Tuning a nanobody against an ArnR1-like winged helix-turn-helix domain

The target is an ArnR1-like winged helix-turn-helix domain-containing protein from Nitrososphaeraceae, possibly just one domain of it. The binding site spans helices, loops and a short stretch of strand.

Target sequence: MGLFTKEELQRYGEKFLCGLYGQTGGSLDHSANSMEIFFKTISTGAYERPSYGYEATQAILRELESKGFVQTWNLDQEVRITSSGLDKCREICR

Starting nanobody: QVQLQESGGGLVQAGGSLRLSCAASGNISDNDPMGWYRQAPGKEREFVAAIFYLGFTFYADSVKGRFTISRDNAKNTVYLQMNSLKPEDTAVYYCASFRNDYWGQGTQVTVSS

A model of the two together, with the target as the first chain:
């Protein structure tokens, strides 16, 4: 995926993870809408392309999954934080 | 190639309701995420609502609780039910395919005070 640099992907992954934590209250059993998290935590403006939010969300989910911080369901539409993701949030989220 | 055609726009008084329709034709899949954006004059186009396969939905905070997106796959049509309309909802509303970067032509919604 060429949508983000490695540095951007790490930064957006952290923002996404913290937004997920805030929305679910740190619950391991409560799912959130993946694109809703993206729109609320990373994107603050309009898109030139309607697919950007979808593609960006997919890229961020793959990064977070590869680190074991989230699990996804229903074709990436739902996401839950893992216990490892919670530990990471205690380190990086305010 | 996908074609998206919006309809249902018009002039309505504040507090009123409108239902927008987006008819899709061409090679569109039930799996394609679909949704609505809007653009007021002189402003950037903004996200309004989306619907995914299996009926999962999400909304911009400014419309949550007032707008409902739904999908009729048999008709290849996505709907936006807009209730409790406010003057700030005035905009051209665009249907979009989030997976394939298709936009509709837009339908004007004007909410008078």

Both chains are numbered sequentially, without antibody numbering. All structures and binding effects here are computed, so however plausible they look, none is a measurement.

At the start, the binder's CDR2 lies against target Asn33, Met35, Glu36, Phe39 and Gln77. Its CDR3 meets Met35 and the stretch from Arg49 to Ser51, while framework residues touch Phe39, Ala46, Tyr47 and Pro50. This design is the first running best. Each variant is built on the running best and compared with it.

On the matter of F98M+D101I, predicted binding suffers. In CDR3, Phe98 packs against target Met35, while Asp101 forms a salt bridge with Arg49 and hydrogen bonds to Ser51, including its backbone. Isoleucine's side chain can make neither polar interaction, but the variant has no reliable placement and the edits cannot be judged separately.

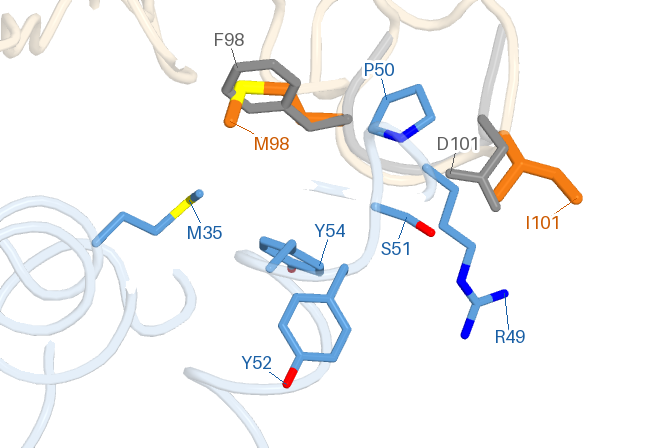
F98M+D101I near target Met35, Arg49 and Ser51, with old side chains gray, new ones orange and target residues blue. Each close-up shows one of several predicted models, with close polar atoms joined by dashes; the text goes by what most predictions agree on, which may be fewer bonds.

For S97G+D101Y, the computed call is worse. Binder Ser97 only grazes target Pro50, whereas Asp101 is closely engaged with Arg49 and Ser51. No dependable pose emerges. Tyrosine may be too bulky here, or glycine may loosen CDR3.

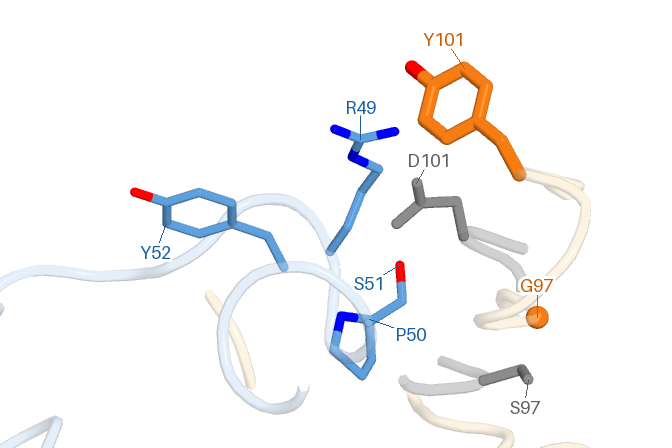
S97G+D101Y beside target Arg49, Pro50 and Ser51.

Model output for F52T+R99F points to impaired binding. The pair removes a CDR2 ring that rests on target Met35 and a CDR3 arginine that brushes Ser51 and Tyr54. Threonine offers methionine much less surface, a possible cause, though the resulting pose is too uncertain to check.

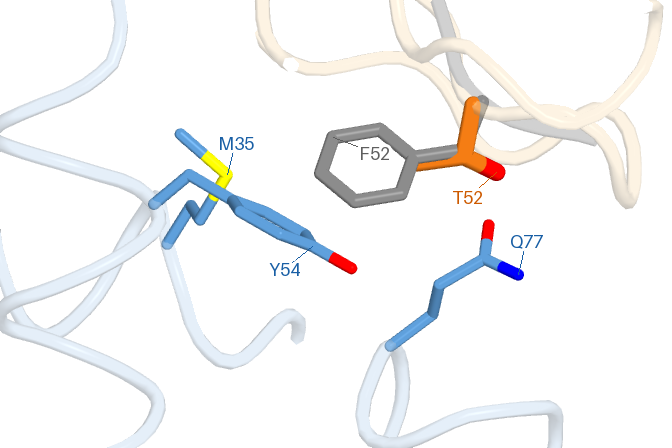
F52T near target Met35, Tyr54 and Gln77, with the variant laid onto the earlier pose.

With Y53N+F58W, the predicted association seems to hold. In CDR2, Tyr53 makes a backbone hydrogen bond to target Gln77; Asn53 instead packs against Gln77 and hydrogen bonds to Asn33 and Glu78. Trp58 covers Phe39 and Lys40, where Phe58 covers Met35, Glu36 and Phe39. The exchange brings no net gain, and the starting design stays.

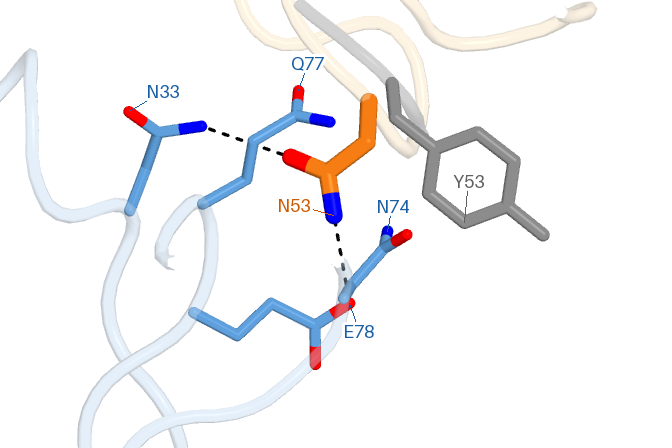
Y53N among target Asn33, Gln77 and Glu78, with the old binder laid onto the new pose.

D101F probably impairs binding, according to the prediction. This edit isolates binder position 101, replacing the partner of target Arg49 and Ser51 with a nonpolar ring, and no credible complex results. Together with the isoleucine and tyrosine variants, it suggests that large hydrophobic groups suit this polar spot poorly.

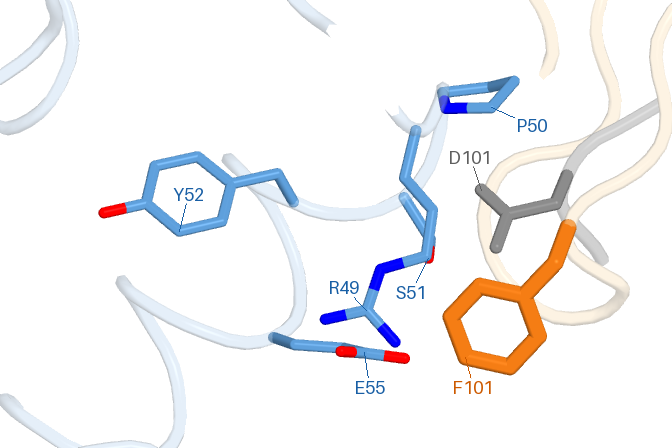
D101F beside target Arg49, Pro50 and Ser51.

With D30S, modelled binding improves. Neither aspartate nor serine at this CDR1 position keeps a steady contact with the target, so the contacts do not explain the gain. An effect on loop shape or overall charge is conceivable. D30S enters the running best.

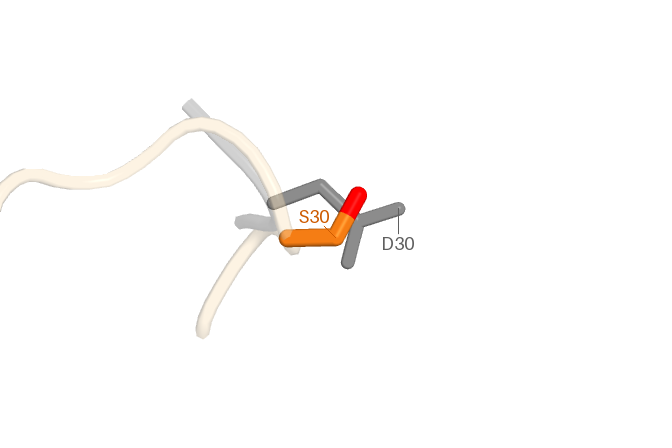
D30S, with the old binder laid onto the new pose and no target residue close enough to draw.

For F58S, the predicted verdict is worse. In the running best, binder Phe58 lies against target Phe39 and Lys40, whereas serine hardly reaches Phe39. A broad ring can cover both an aromatic neighbor and the hydrocarbon part of lysine, which may be why tryptophan is tolerated in its paired variant and serine is not.

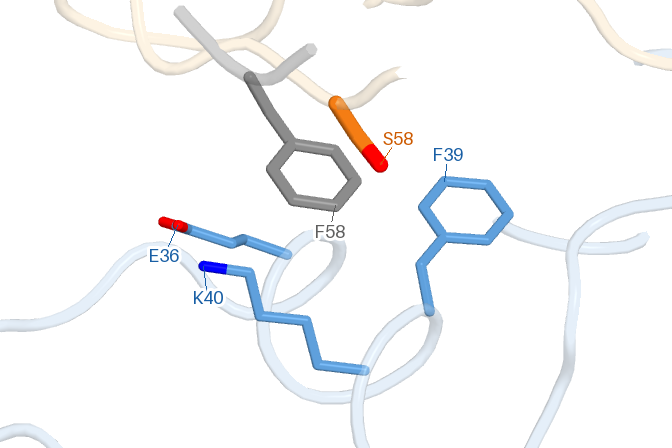
F58S facing target Glu36, Phe39 and Lys40.

The model gives P33K greatly impaired binding. Pro33, in the binder's CDR1, packs against target Met35, and the lysine variant has no trustworthy pose. A long, charged side chain plausibly fits badly beside methionine, and losing proline's rigidity could also unsettle the loop.

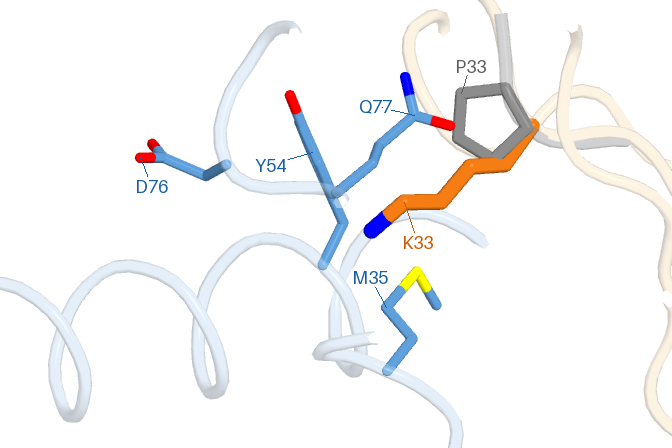
P33K near target Met35, Tyr54 and Gln77, with the variant laid onto the earlier pose.

With F52Y+F98G, the computed association deteriorates sharply. Binder Phe52 contacts target Asn33 and Met35, and Phe98 contacts Met35 and Pro50. One ring gains a hydroxyl and the other disappears, so two of the residues around Met35 change at once. The variant cannot be placed with confidence.

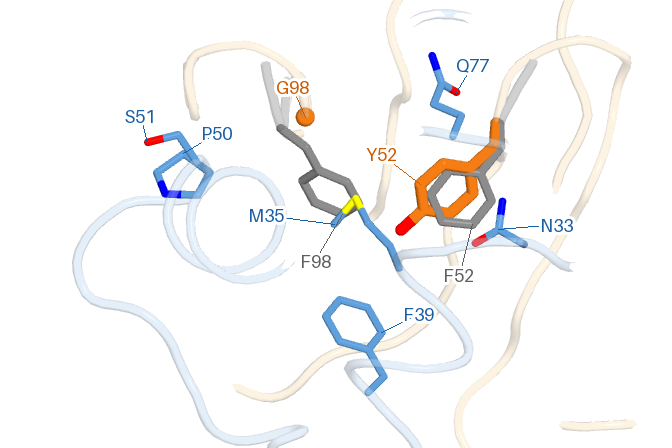
F52Y+F98G around target Asn33, Met35 and Pro50, with the variant laid onto the earlier pose.

F52Y alone probably weakens binding, the model indicates. Tyr52 keeps target Asn33 and Met35 and adds Gln77, while binder Phe56 gains Glu78. However, the hydroxyl finds no evident hydrogen bond, and binder Lys64 comes close to the like-charged target Lys40. Either cost could outweigh the extra packing.

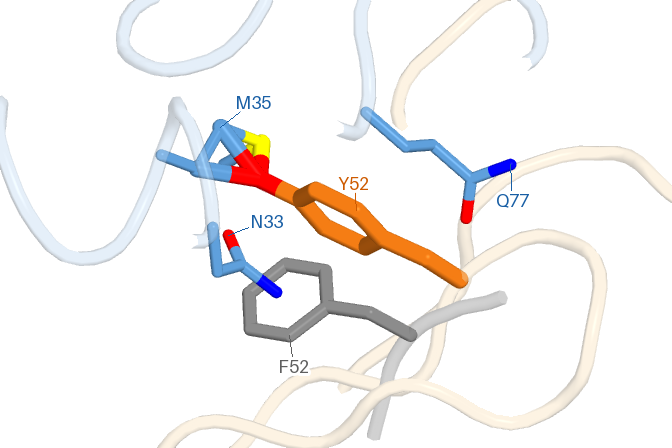
F52Y among target Asn33, Met35 and Gln77.

As for S97R, predicted binding suffers. Binder Ser97 makes only glancing contact with target Pro50, so there is little direct interaction to lose, yet the arginine variant finds no reliable pose. The contacts leave this unexplained, although a large side chain might distort the base of CDR3.

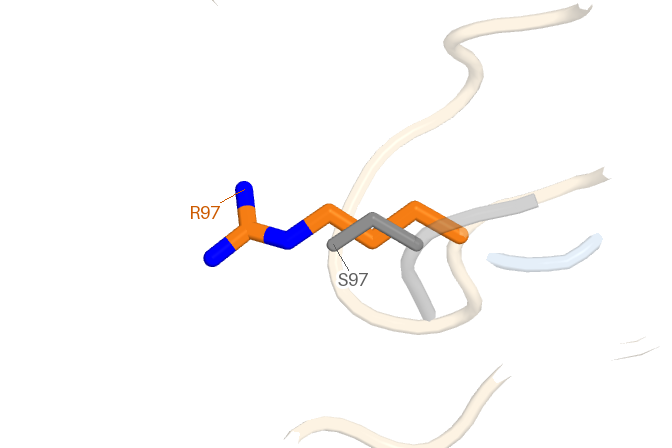
S97R, with no target residue close enough to draw.

For Y53E+R99Q, the modelled call is worse. Glu53 keeps the backbone hydrogen bond to target Gln77 and adds another, but packs against Leu75 in place of Asn74 and Gln77. Gln99, like the arginine, lies on Tyr54. Binder Phe98 gains a backbone hydrogen bond with Ser51, while Asp101 loses Pro50. Extra hydrogen bonds do not ensure a gain, perhaps because both edits also make the binder more negative near target Glu78.

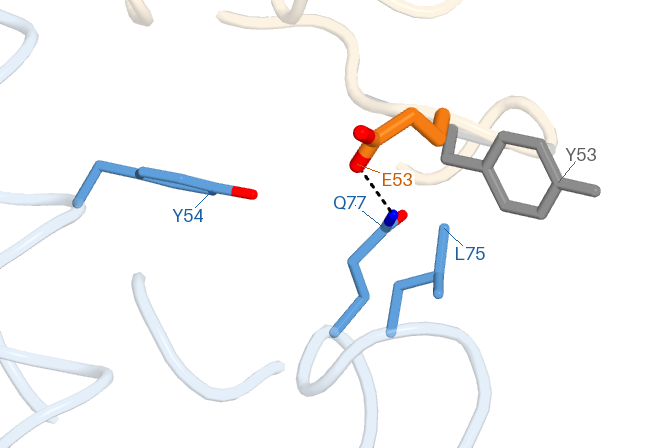
Y53E near target Leu75 and Gln77, with the old binder laid onto the new pose.

Model output for F56V+F98L shows greatly improved binding. In CDR2, Val56 retains the ring's contacts with target Asn33 and Glu36. In CDR3, Leu98 stays on Met35, though it no longer clearly packs against Pro50. Smaller hydrophobic side chains may let the loops seat more comfortably, but neither edit can take the credit alone. Both join D30S in the running best.

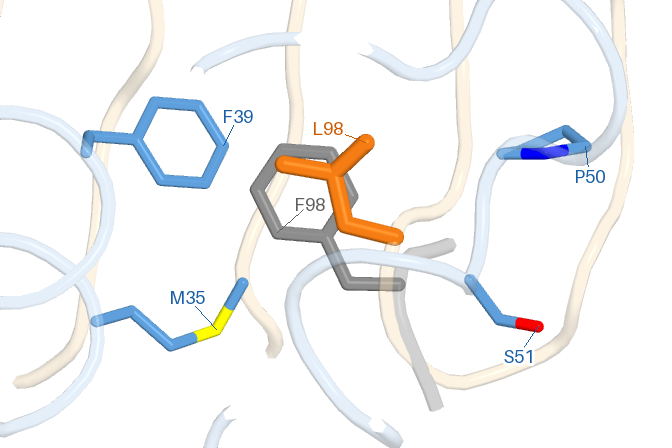
F98L beside target Met35, Phe39 and Pro50.

With L98I+R99I, the predicted association falls off steeply. Leu98 packs against target Met35, whereas Ile98 only skims it and its neighbors. Ile99 still touches Tyr54 but lacks arginine's hydrogen bond to it. The framework shifts its contacts toward Tyr47 and Arg49, losing some with Thr44 and Ala46. Two adjacent side chains that branch near the backbone may reshape CDR3.

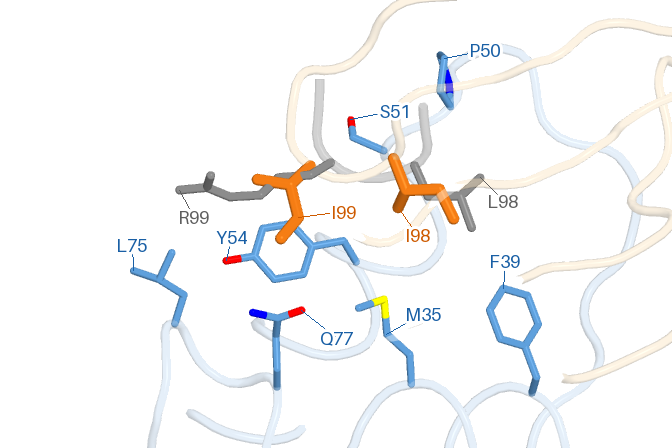
L98I+R99I near target Met35, Pro50, Ser51 and Tyr54.

F52Y, now combined with Val56 and Leu98, is expected to impair binding severely. Phe52 nestles among target Asn33, Met35, Glu36 and Phe39. Tyr52 keeps only Met35 of these, meeting Tyr54 and Gln77 as the pose shifts, and binder Pro33 loses Met35. Since tyrosine fares poorly in both backgrounds, this snug site seems ill suited to an added hydroxyl.

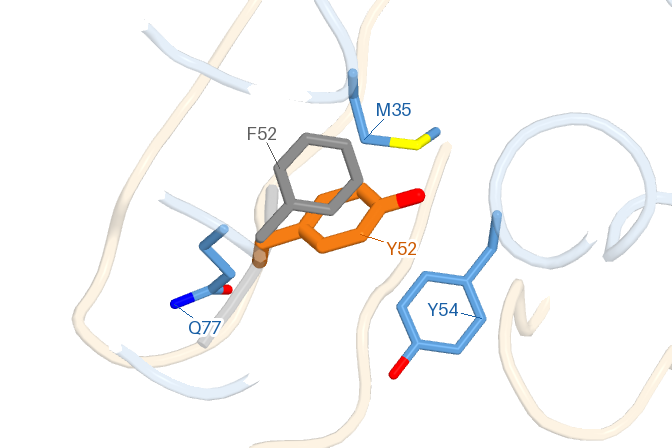
F52Y near target Met35, Tyr54 and Gln77, with the old binder laid onto the new pose.

With F58R+L98R, computed binding suffers heavily. Binder Phe58 covers target Phe39, Lys40 and Thr44, and Leu98 covers Met35. The variant has no convincing pose. Both edits put charge on largely nonpolar contacts, and Arg58 might also repel Lys40.

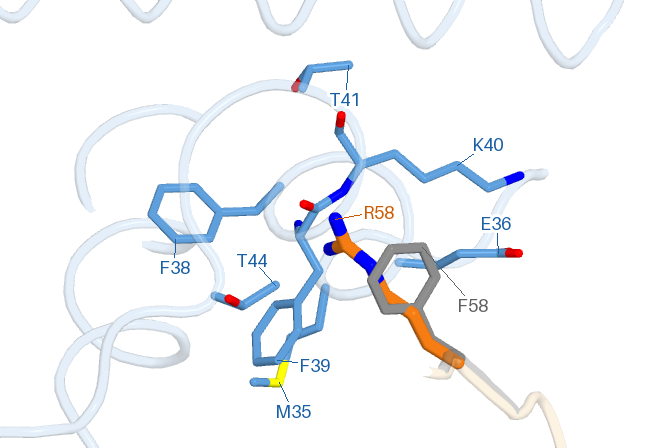
F58R near target Phe39, Lys40 and Thr44, with the variant laid onto the earlier pose.

For Y53H, the predicted call is far worse. Binder Tyr53 now hydrogen bonds to target Asn74 and packs against Asn74, Gln77 and Glu78. The shorter histidine loses that bond and the Glu78 contact, despite making a backbone hydrogen bond to Gln77. Binder Leu98 also leaves Met35, and Arg99 loses its hydrogen bond to Tyr54, suggesting that the disturbance spreads to CDR3.

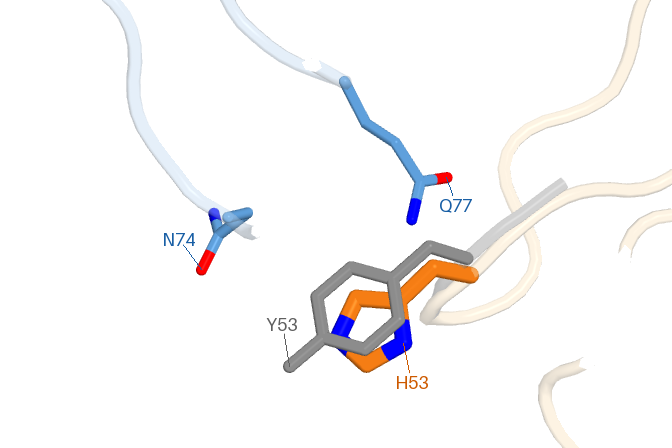
Y53H beside target Asn74 and Gln77, with the old binder laid onto the new pose.

The model reports improved binding for L54R+D101S. In CDR2, Leu54 has no steady contact, and Arg54 just reaches target Glu78, perhaps adding a weak attraction. Ser101 gives up the Arg49 salt bridge but keeps the hydrogen bonds to Ser51 and packs against Pro50. Binder Phe58 loses Thr44, and Arg99 its hydrogen bond to Tyr54. The edits' shares are unknown, but the salt bridge appears dispensable in this pairing. Both enter the running best.

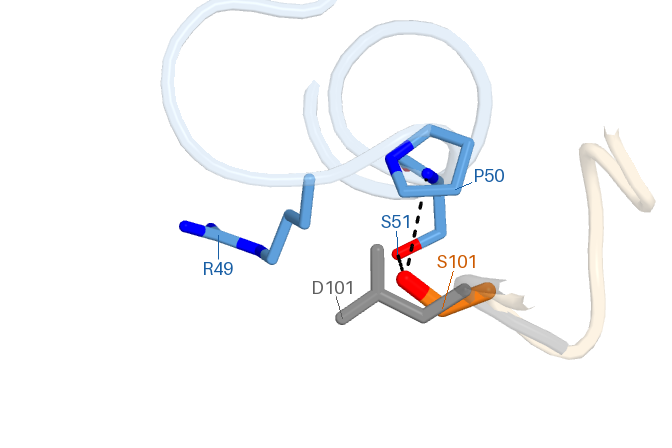
D101S beside target Arg49, Pro50 and Ser51.

With F52N+R99H, the modelled association deteriorates badly. Binder Phe52 packs against target Asn33, Met35, Glu36 and Phe39, and Arg99 against Tyr54. No reliable pose remains. A small polar asparagine is unlikely to fill the ring's place, though histidine may contribute to the loss.

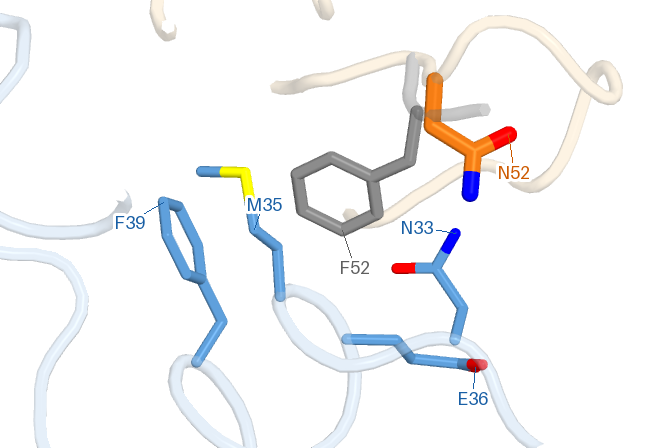
F52N among target Asn33, Met35, Glu36 and Phe39, with the variant laid onto the earlier pose.

The best design overall carries D30S+L54R+F56V+F98L+D101S. It is predicted to bind far better than the starting nanobody, with a confidently modelled interface.

Final sequence: QVQLQESGGGLVQAGGSLRLSCAASGNISSNDPMGWYRQAPGKEREFVAAIFYRGVTFYADSVKGRFTISRDNAKNTVYLQMNSLKPEDTAVYYCASLRNSYWGQGTQVTVSS

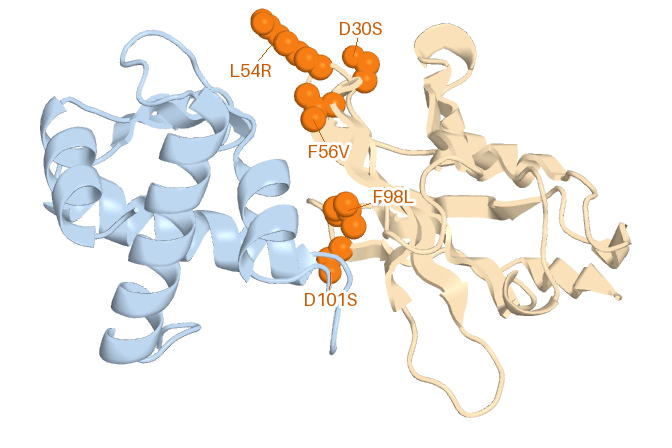
The whole final complex, with the target pale blue, the binder pale orange and side chains that differ from the start as orange spheres.

The predictions favor a close, nonpolar fit around target Met35 and Phe39. Binder Pro33, Phe52 and Leu98 surround Met35, with phenylalanine preferred at 52 even over tyrosine. Position 58 wants a broad aromatic side chain over Phe39 and Lys40, while valine suffices at 56 when paired with Leu98. Framework Tyr37, Phe47 and Trp103 extend the contact across target Phe39, Thr44, Ala46 and Pro50.

At the polar edges, the models favor binder Tyr53 against target Asn74, Gln77 and Glu78, and a small side chain at 101 that can hydrogen bond to Ser51. Arg99 on target Tyr54 is worth keeping, although it is only ever changed alongside another residue. Ser30 and Arg54 belong to the favored design despite making little or no contact. The changes to avoid are charge in the packing around Met35 and Phe39, a shrunken or more polar residue at 52, serine at 58, histidine at 53, arginine at 97 and large hydrophobic side chains at 101.